The starting design is a 64-residue minibinder modelled against a DUF3558 domain-containing protein from Aequorivita.

Target sequence: MNKIILLLTIFILTISCGNSEKSKDGSSGSIFKSEIESPCEILSETEIKEVLGIPPEAETTMEEKDRLYSMCKYKWESVPYNSEVRVGDIRKSVDNPAEMYVTIVKDVTAEQFKKAVATYDDGVNQQGIGEMASWSGKKRQVSFFKDGTLVHVYLRTSADEAENKKNVLAMAKSMSEKF

Starting design: SKQKEKIAEEFAKEMIKMAKESGDPDNPYGPIEINGTKIYVDLKKLEYSEEKIAERVLEILNSL

This is the structural model for those sequences.
Amino acid sequence: MNKIILLLTIFILTISCGNSEKSKDGSSGSIFKSEIESPCEILSETEIKEVLGIPPEAETTMEEKDRLYSMCKYKWESVPYNSEVRVGDIRKSVDNPAEMYVTIVKDVTAEQFKKAVATYDDGVNQQGIGEMASWSGKKRQVSFFKDGTLVHVYLRTSADEAENKKNVLAMAKSMSEKF
Amino acid sequence: SKQKEKIAEEFAKEMIKMAKESGDPDNPYGPIEINGTKIYVDLKKLEYSEEKIAERVLEILNSL
């Protein structure tokens, strides 16, 4: 019978890096905001902790992964939140460390961004974060677009999803201001 | 974590037990309640395998 292959077609944009004065020339002291290449470099550890209200002395575990897309993973083992889980009559309590994942995708058009976030069935447009932004409660994530860059910010800091929403929106706004 | 692994194993056993006691052979879903929200696991798709169900439960617990 029929097999439906869901192909996510990402249009590869050939961006002409011609004689623009904003070209990346590798000189010391970059003059372009779009020089952010690592998701771990968008905000300092101090800035992140200030947004989240995490004590400055809390140890940050930070890991960068570069597979298909660059991702920075942050975790605070000393700042857990509790979740209650149950199956039938069995009830358990689970502590989860606070964590954040940040992903950068370069060379993205506005149309590619719109197609990507349109696949989120619970996406909600957000004003004031980059040029365009979408929040997904199911993903605990804001995705925003600015200057050819797509950034995903995932945050899990509370068992209260309203608090997770507040924190990820604040974080995404702060990060978007760096582009 | 070891705590989540032990919980996942215990939950898998209970989900299988509840499915056997339900009396509805066509309802293969075992709910896990997390902070008041139910997530359903398709036990039939996992072949009622305790190991496969525990792996799925652990994945859910790690996504909290």
């Amino acid at each position: 019978m029929n097999k439906i292959i869901l192909l996510l077609t990402i249009f590869i944009l050939t961006i002409s890096c011609g004689n623009s004065e904003k070209s990346k020339d590798g000189s010391s002291g970059s003059i372009f905001k779009s020089e952010i290449e690592s998701p771990c470099e968008i905000l300092s550890e101090t800035e992140i902790k200030e947004v989240l209200g995490i004590p400055p002395e809390a140890e940050t575990t930070m890991e960068e992964k570069d597979r298909l897309y660059s991702m920075c993973k942050y975790k605070w083992e000393s700042v857990p939140y509790n979740s209650e889980v149950r199956v039938g009559d069995i009830r358990k309590s689970v502590d989860n460390p606070a964590e954040m994942y940040v992903t950068i995708v370069k060379d993205v058009t506005a149309e590619q961004f719109k197609k990507a976030v349109a696949t989120y069935d619970d996406g909600v447009n957000q004003q004031g974060i980059g040029e365009m932004a979408s929040w997904s409660g199911k993903k605990r994530q804001v995705s925003f677009f600015k200057d050819g860059t797509l950034v995903h910010v995932y945050l899990r800091t509370s068992a209260d999803e309203a608090e997770n929403k507040k924190n990820v929106l604040a974080m995404a706004k702060s990060m978007s201001e760096k582009f | 974590s070891k705590q989540k692994e032990k919980i996942a194993e215990e939950f898998a056993k209970e989900m299988i037990k509840m499915a056997k006691e339900s009396g509805d052979p066509d309802n293969p879903y075992g709910p896990i309640e997390i902070n008041g929200t139910k997530i359903y696991v398709d036990l039939k798709k996992l072949e009622y395998s305790e190991e496969k169900i525990a792996e799925r439960v652990l994945e859910i617990l790690n996504s909290l």

All structures are computed rather than measured, and each outcome reflects how a prediction rates that variant's interface.

The binder sits mainly on the target strands running from Tyr81 to Asn96. From its first helix, Phe11 lies across target Val85, Arg86, Val87, Ile90 and Lys92, while Glu10 forms a salt bridge with that lysine. Its first strand pairs with target Arg86 through Glu33, and Asn35 in the following loop hydrogen-bonds to target Ser83 and Glu84. Near the binder's C-terminus, Leu61 rests on target Val85, and the backbone beyond it bonds to target Tyr81, Arg140 and Arg156.

## Mutant 1

I7K/P31D/I32E underperforms the starting design in silico by a wide margin. In this parent, Ile7 lies against target Lys92 and Ile32 against target Val87, while Pro31 is peripheral. The mutant cannot be placed reliably, but a lysine facing a lysine and a carboxylate facing a valine are both plausible liabilities. The edits are dropped.

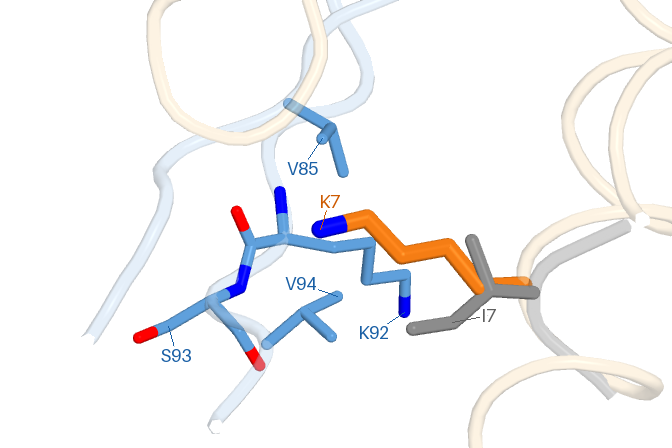
I7K overlaid on the parent's pose near target Val85, Lys92 and Val94, with the old side chain gray, the new one orange and target residues blue. Each close-up shows one of several predicted models, with close polar atoms joined by dashes; the text counts only contacts that most of the models share.

## Mutant 2

The predicted effect of K4M/F11Y/N35D is strongly negative, and the parent stands. No dependable binding mode emerges. Methionine cannot reproduce the hydrogen bond from binder Lys4 to target Asn96, tyrosine brings a hydroxyl to a largely nonpolar patch, and aspartate would sit near the like charge of target Glu84. Any of these could contribute.

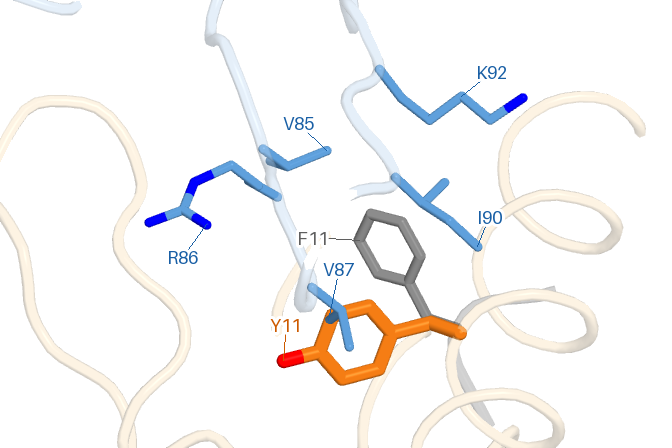
F11Y on the parent's pose, among target Val85, Arg86, Val87, Ile90 and Lys92.

## Mutant 3

F11W/L64Q also underperforms heavily in silico and is discarded. Its placement is uncertain, though tryptophan may be too bulky for the space Phe11 fills beside target Val87 and Ile90. Binder Leu64 bonds to target Tyr81 and Arg140 through its backbone, so those contacts say little about the cost of glutamine.

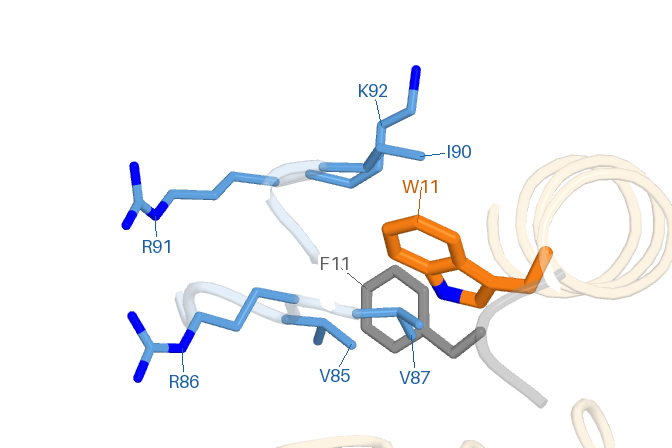
F11W with target Val85, Val87, Ile90 and Lys92.

## Mutant 4

For F11L/E14M/L61H, the predicted effect is large and negative, leaving the parent unchanged. All three original side chains meet the target's hydrophobic patch of Val85, Val87 and Ile90. Reshaping them together, with a more polar histidine facing target Val85, may spoil the fit, but there is no trustworthy model of the mutant complex to confirm this.

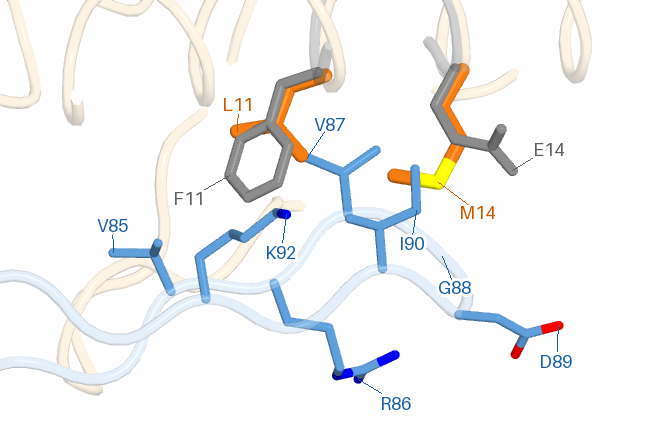
F11L/E14M on the parent's pose, beside target Val85, Val87, Gly88 and Ile90.

## Mutant 5

E10Y/F11Y/N35S greatly underperforms the parent in silico and is not kept. The prediction settles on no clear arrangement. Tyrosine cannot preserve the salt bridge from binder Glu10 to target Lys92, and serine may fall short of the bonds Asn35 makes to target Ser83 and Glu84. F11Y recurs here, again without being isolated.

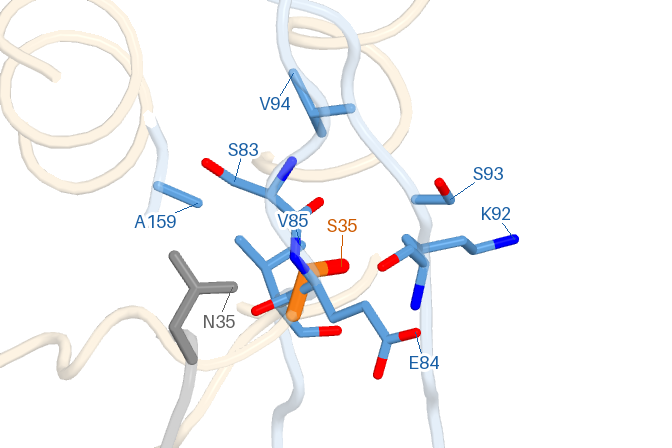
N35S on the parent's pose, near target Ser83, Glu84 and Ala159.

## Mutant 6

L61Q/L64Q has a strongly negative predicted effect, so both leucines stay. In the parent, Leu61 covers target Val85 and Leu64 lies by target Tyr81 and Arg140. Two polar amides probably supply less of the nonpolar surface this end of the binder uses, although the mutant's geometry is unresolved.

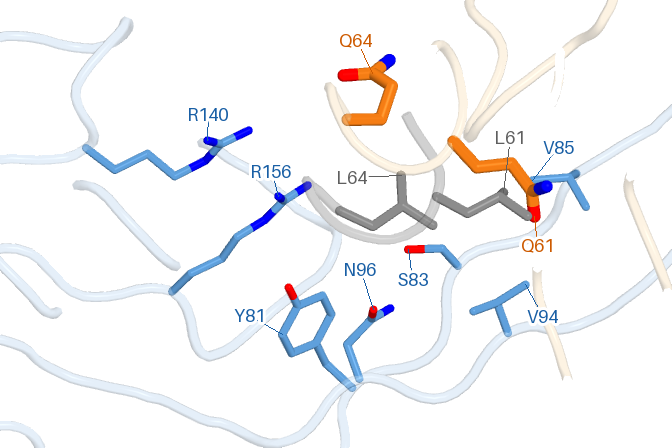
L61Q/L64Q with target Tyr81, Ser83, Val85, Val94 and Arg140.

## Mutant 7

The predicted effect of M18Q/P31I is neutral, and the parent is retained. Binder Met18 rests on target Val87 and Gly88, whereas glutamine only grazes target Gly88 and Asp89. Binder position 31 stays at the fringe of target Arg86 and Val87. Both sites appear to tolerate these changes.

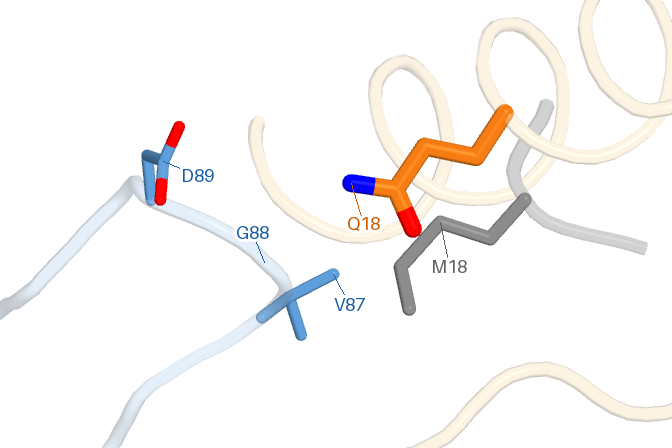
M18Q beside target Val87, Gly88 and Asp89.

## Mutant 8

I34S/N35Q outperforms the parent in silico by a wide margin and replaces it. Binder position 34 trades nonpolar contact with target Val85 for a hydrogen bond to the backbone of target Glu84. Gln35 gives up the asparagine's bonds and only brushes target Glu84 and Ala159. Elsewhere, binder Lys4 gains a bond to the backbone of target Asp95, and binder Leu61 reaches target Val94 and Asn96. A small hydroxyl suits an exposed strand edge, and the pair may let the binder settle more closely, but neither edit can be credited alone.

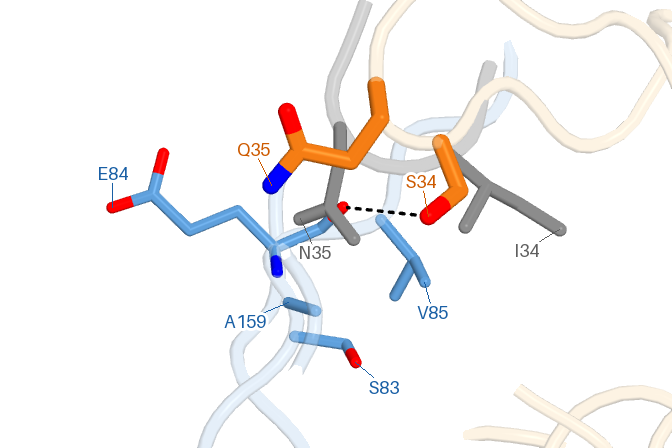
I34S/N35Q with target Ser83, Glu84, Val85 and Ala159.

## Mutant 9

M18R/Q35D/S49D sharply underperforms the new parent in silico and is dropped. Binder Asp35 gains a salt bridge with target Arg156 but lies close to target Glu161, whose repulsion may offset it. Binder Arg18 keeps only a faint contact with target Gly88, and position 49 stays off the interface. Binder Glu10 and Glu14 also lose their packing against target Ile90 and Val87, respectively.

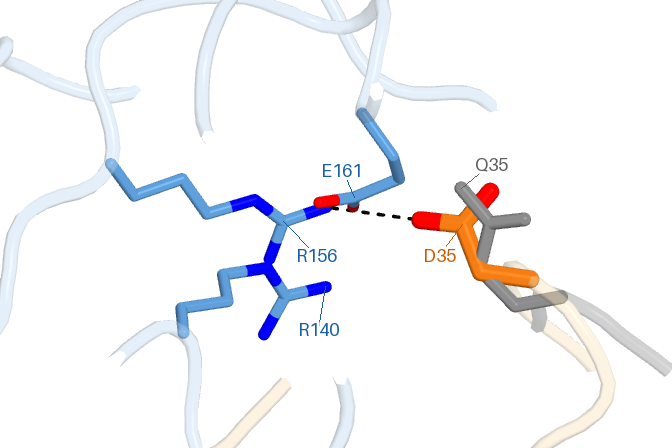
Q35D near target Arg140, Arg156 and Glu161, with the parent overlaid on the mutant's pose.

## Mutant 10

With E5R/K6E/L61F the predicted effect is positive, and all three edits carry forward. Binder Phe61 keeps the leucine's contacts with target Val85 and Val94 and its backbone bond to target Asn96, although binder Ile32 slips off target Val87. The larger ring may cover the two valines more fully. Binder positions 5 and 6 make no persistent target contact, but an indirect contribution remains possible.

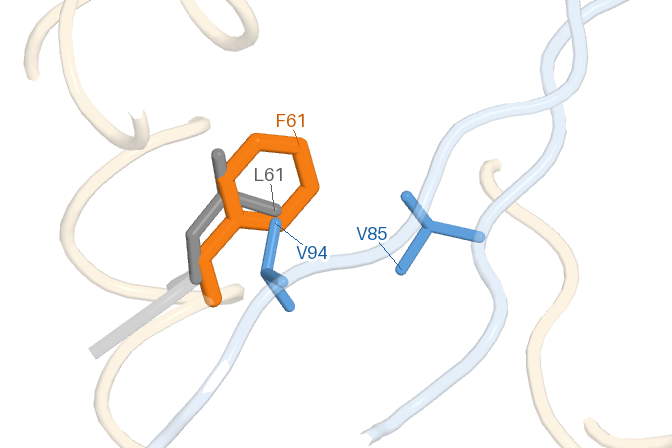
L61F against target Val85 and Val94.

## Mutant 11

E10W/N62L/S63D underperforms severely in silico, and the parent stands. The mutant has no well-defined placement. Tryptophan removes the charge that pairs with target Lys92, a likely cost. Binder Asn62 and Ser63 bond to target Arg156 and Arg140 through their backbones, so the effect of replacing their side chains is harder to read.

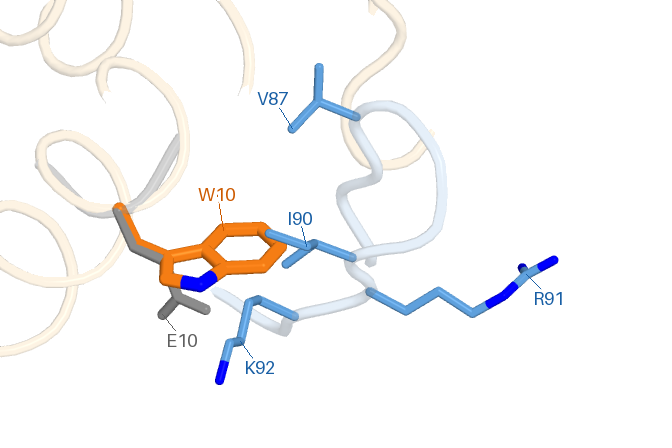
E10W on the parent's pose, near target Ile90, Arg91 and Lys92.

## Mutant 12

I7L/E10W/Q35F has a large negative predicted effect and is set aside. It alters both Ile7 and Glu10, binder partners of target Lys92, and puts a bulky ring where the parent's Gln35 now rests on target Ala159. Lost charge pairing and crowding are reasonable suspects, though no reliable complex is available to inspect.

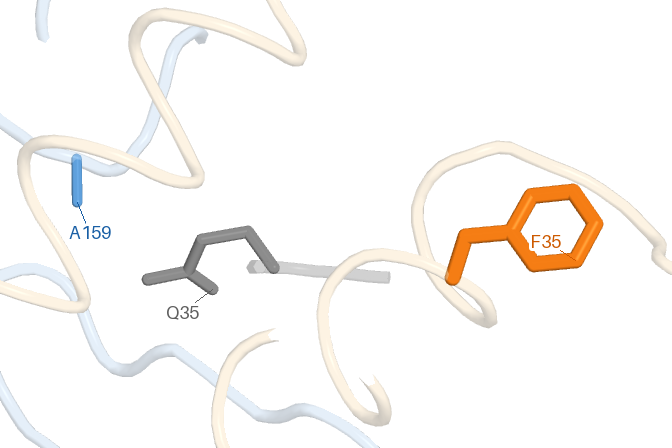
Q35F on the parent's pose, beside target Ala159.

## Mutant 13

In silico, M15I/F61L/S63D greatly underperforms the parent, which is kept. Binder Ile15 still meets target Val87, but leucine at position 61 loses target Val94, consistent with a benefit from the ring. Binder Asp63 turns from target Arg140 to the target's N-terminal Met1 and Asn2, while its neighbours Asn62 and Leu64 lose contacts with target Arg156 and Ser83. The binder's tail appears to be displaced.

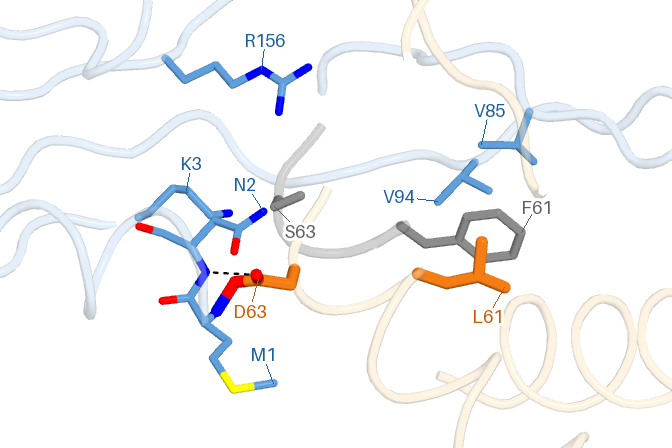
F61L/S63D with target Met1, Asn2, Val85, Val94 and Arg156.

## Mutant 14

The predicted effect of E33N/S34E/L64S is strongly negative, and none of the edits is retained. With the binding mode undetermined, only the parent offers clues. Asparagine cannot keep Glu33's salt bridge to target Arg86, glutamate at binder position 34 would approach target Glu84, and serine offers less surface than Leu64 to target Ser83.

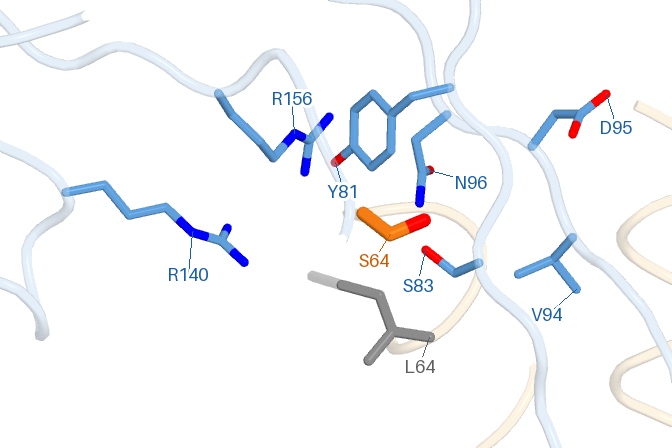
L64S on the parent's pose, near target Tyr81, Ser83, Asn96 and Arg140.

## Mutant 15

F11V/P31V/T37K outperforms in silico and becomes the parent. Binder Val11 keeps only target Val87 and Ile90 from the phenylalanine's broad footprint. Binder Ile32 now lies against target Val85 and Val87, while binder Glu14 leaves the latter. The smaller side chain may give the binder's strand room to close in. Binder Val31 remains peripheral, and Lys37 just reaches target Glu161, perhaps adding a weak attraction. The three contributions cannot be separated.

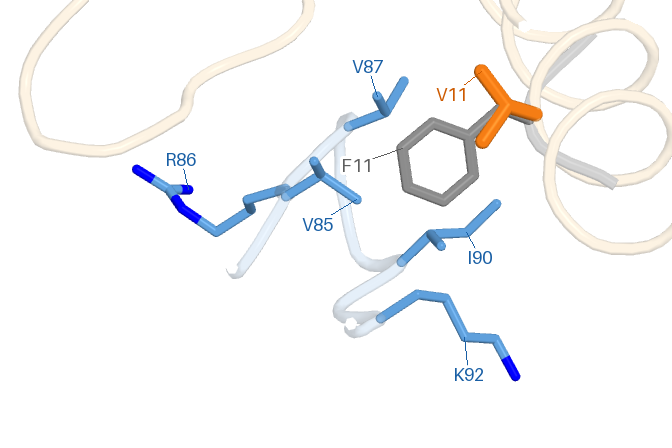
F11V among target Val85, Arg86, Val87, Ile90 and Lys92.

## Mutant 16

I32Y/E33D/Q35V underperforms by a large margin in silico and is discarded. It cannot be positioned with any certainty. Tyrosine may crowd target Val85 and Val87, the shorter aspartate may reach target Arg86 poorly, and valine may miss the glutamine's contact with target Ala159.

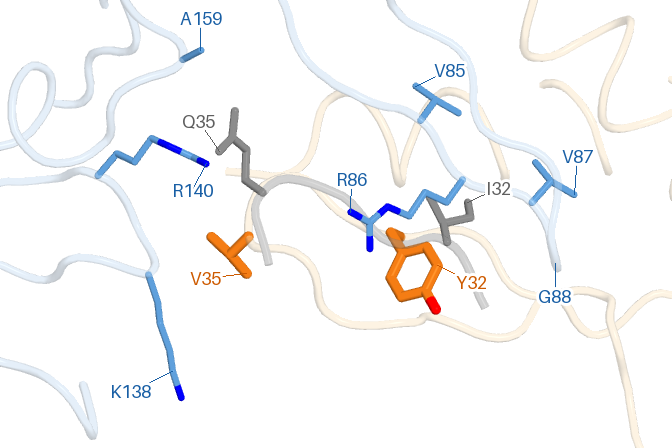
I32Y/Q35V with target Val85, Arg86, Val87 and Ala159.

## Final design and interface preferences

The best design is mutant 15, which carries E5R/K6E/F11V/P31V/I34S/N35Q/T37K/L61F. It far outperforms the starting design in silico, and its modelled interface is well defined.

Final sequence: SKQKREIAEEVAKEMIKMAKESGDPDNPYGVIESQGKKIYVDLKKLEYSEEKIAERVLEIFNSL

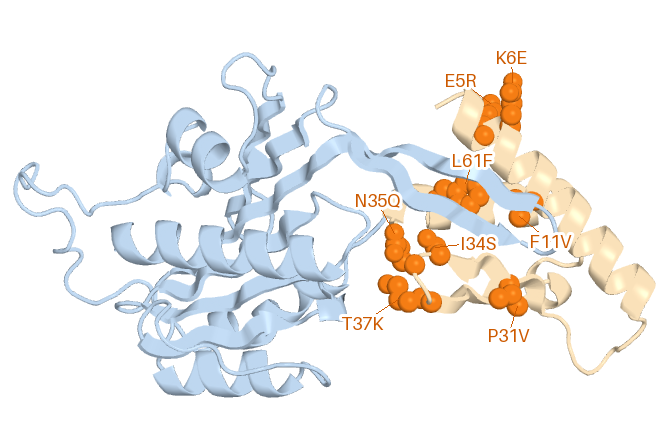
The whole final complex, with the target pale blue, the binder pale orange and side chains that differ from the start as orange spheres.

The predictions favor nonpolar cover for target Val85, Val87, Ile90 and Val94, supplied by binder Val11, Met15, Ile32 and Phe61. Around this patch, they favor glutamates at binder positions 10 and 33 to pair with target Lys92 and Arg86, and Lys4 to bond with target Asp95 and Asn96. A small hydrogen-bonding side chain at binder position 34, followed by a neutral glutamine, suits the region around target Glu84 and Ala159. The binder's tail is best left with its backbone against target Tyr81, Arg140 and Arg156, while its positions 18 and 31 appear more permissive.

Changes to avoid in the binder are larger aromatics at positions 10, 11 and 32, acids at 32, 34, 35 and 63, and polar replacements at 61 and 64. Because every mutant combines edits, these preferences are inferred from predicted patterns rather than established for single residues.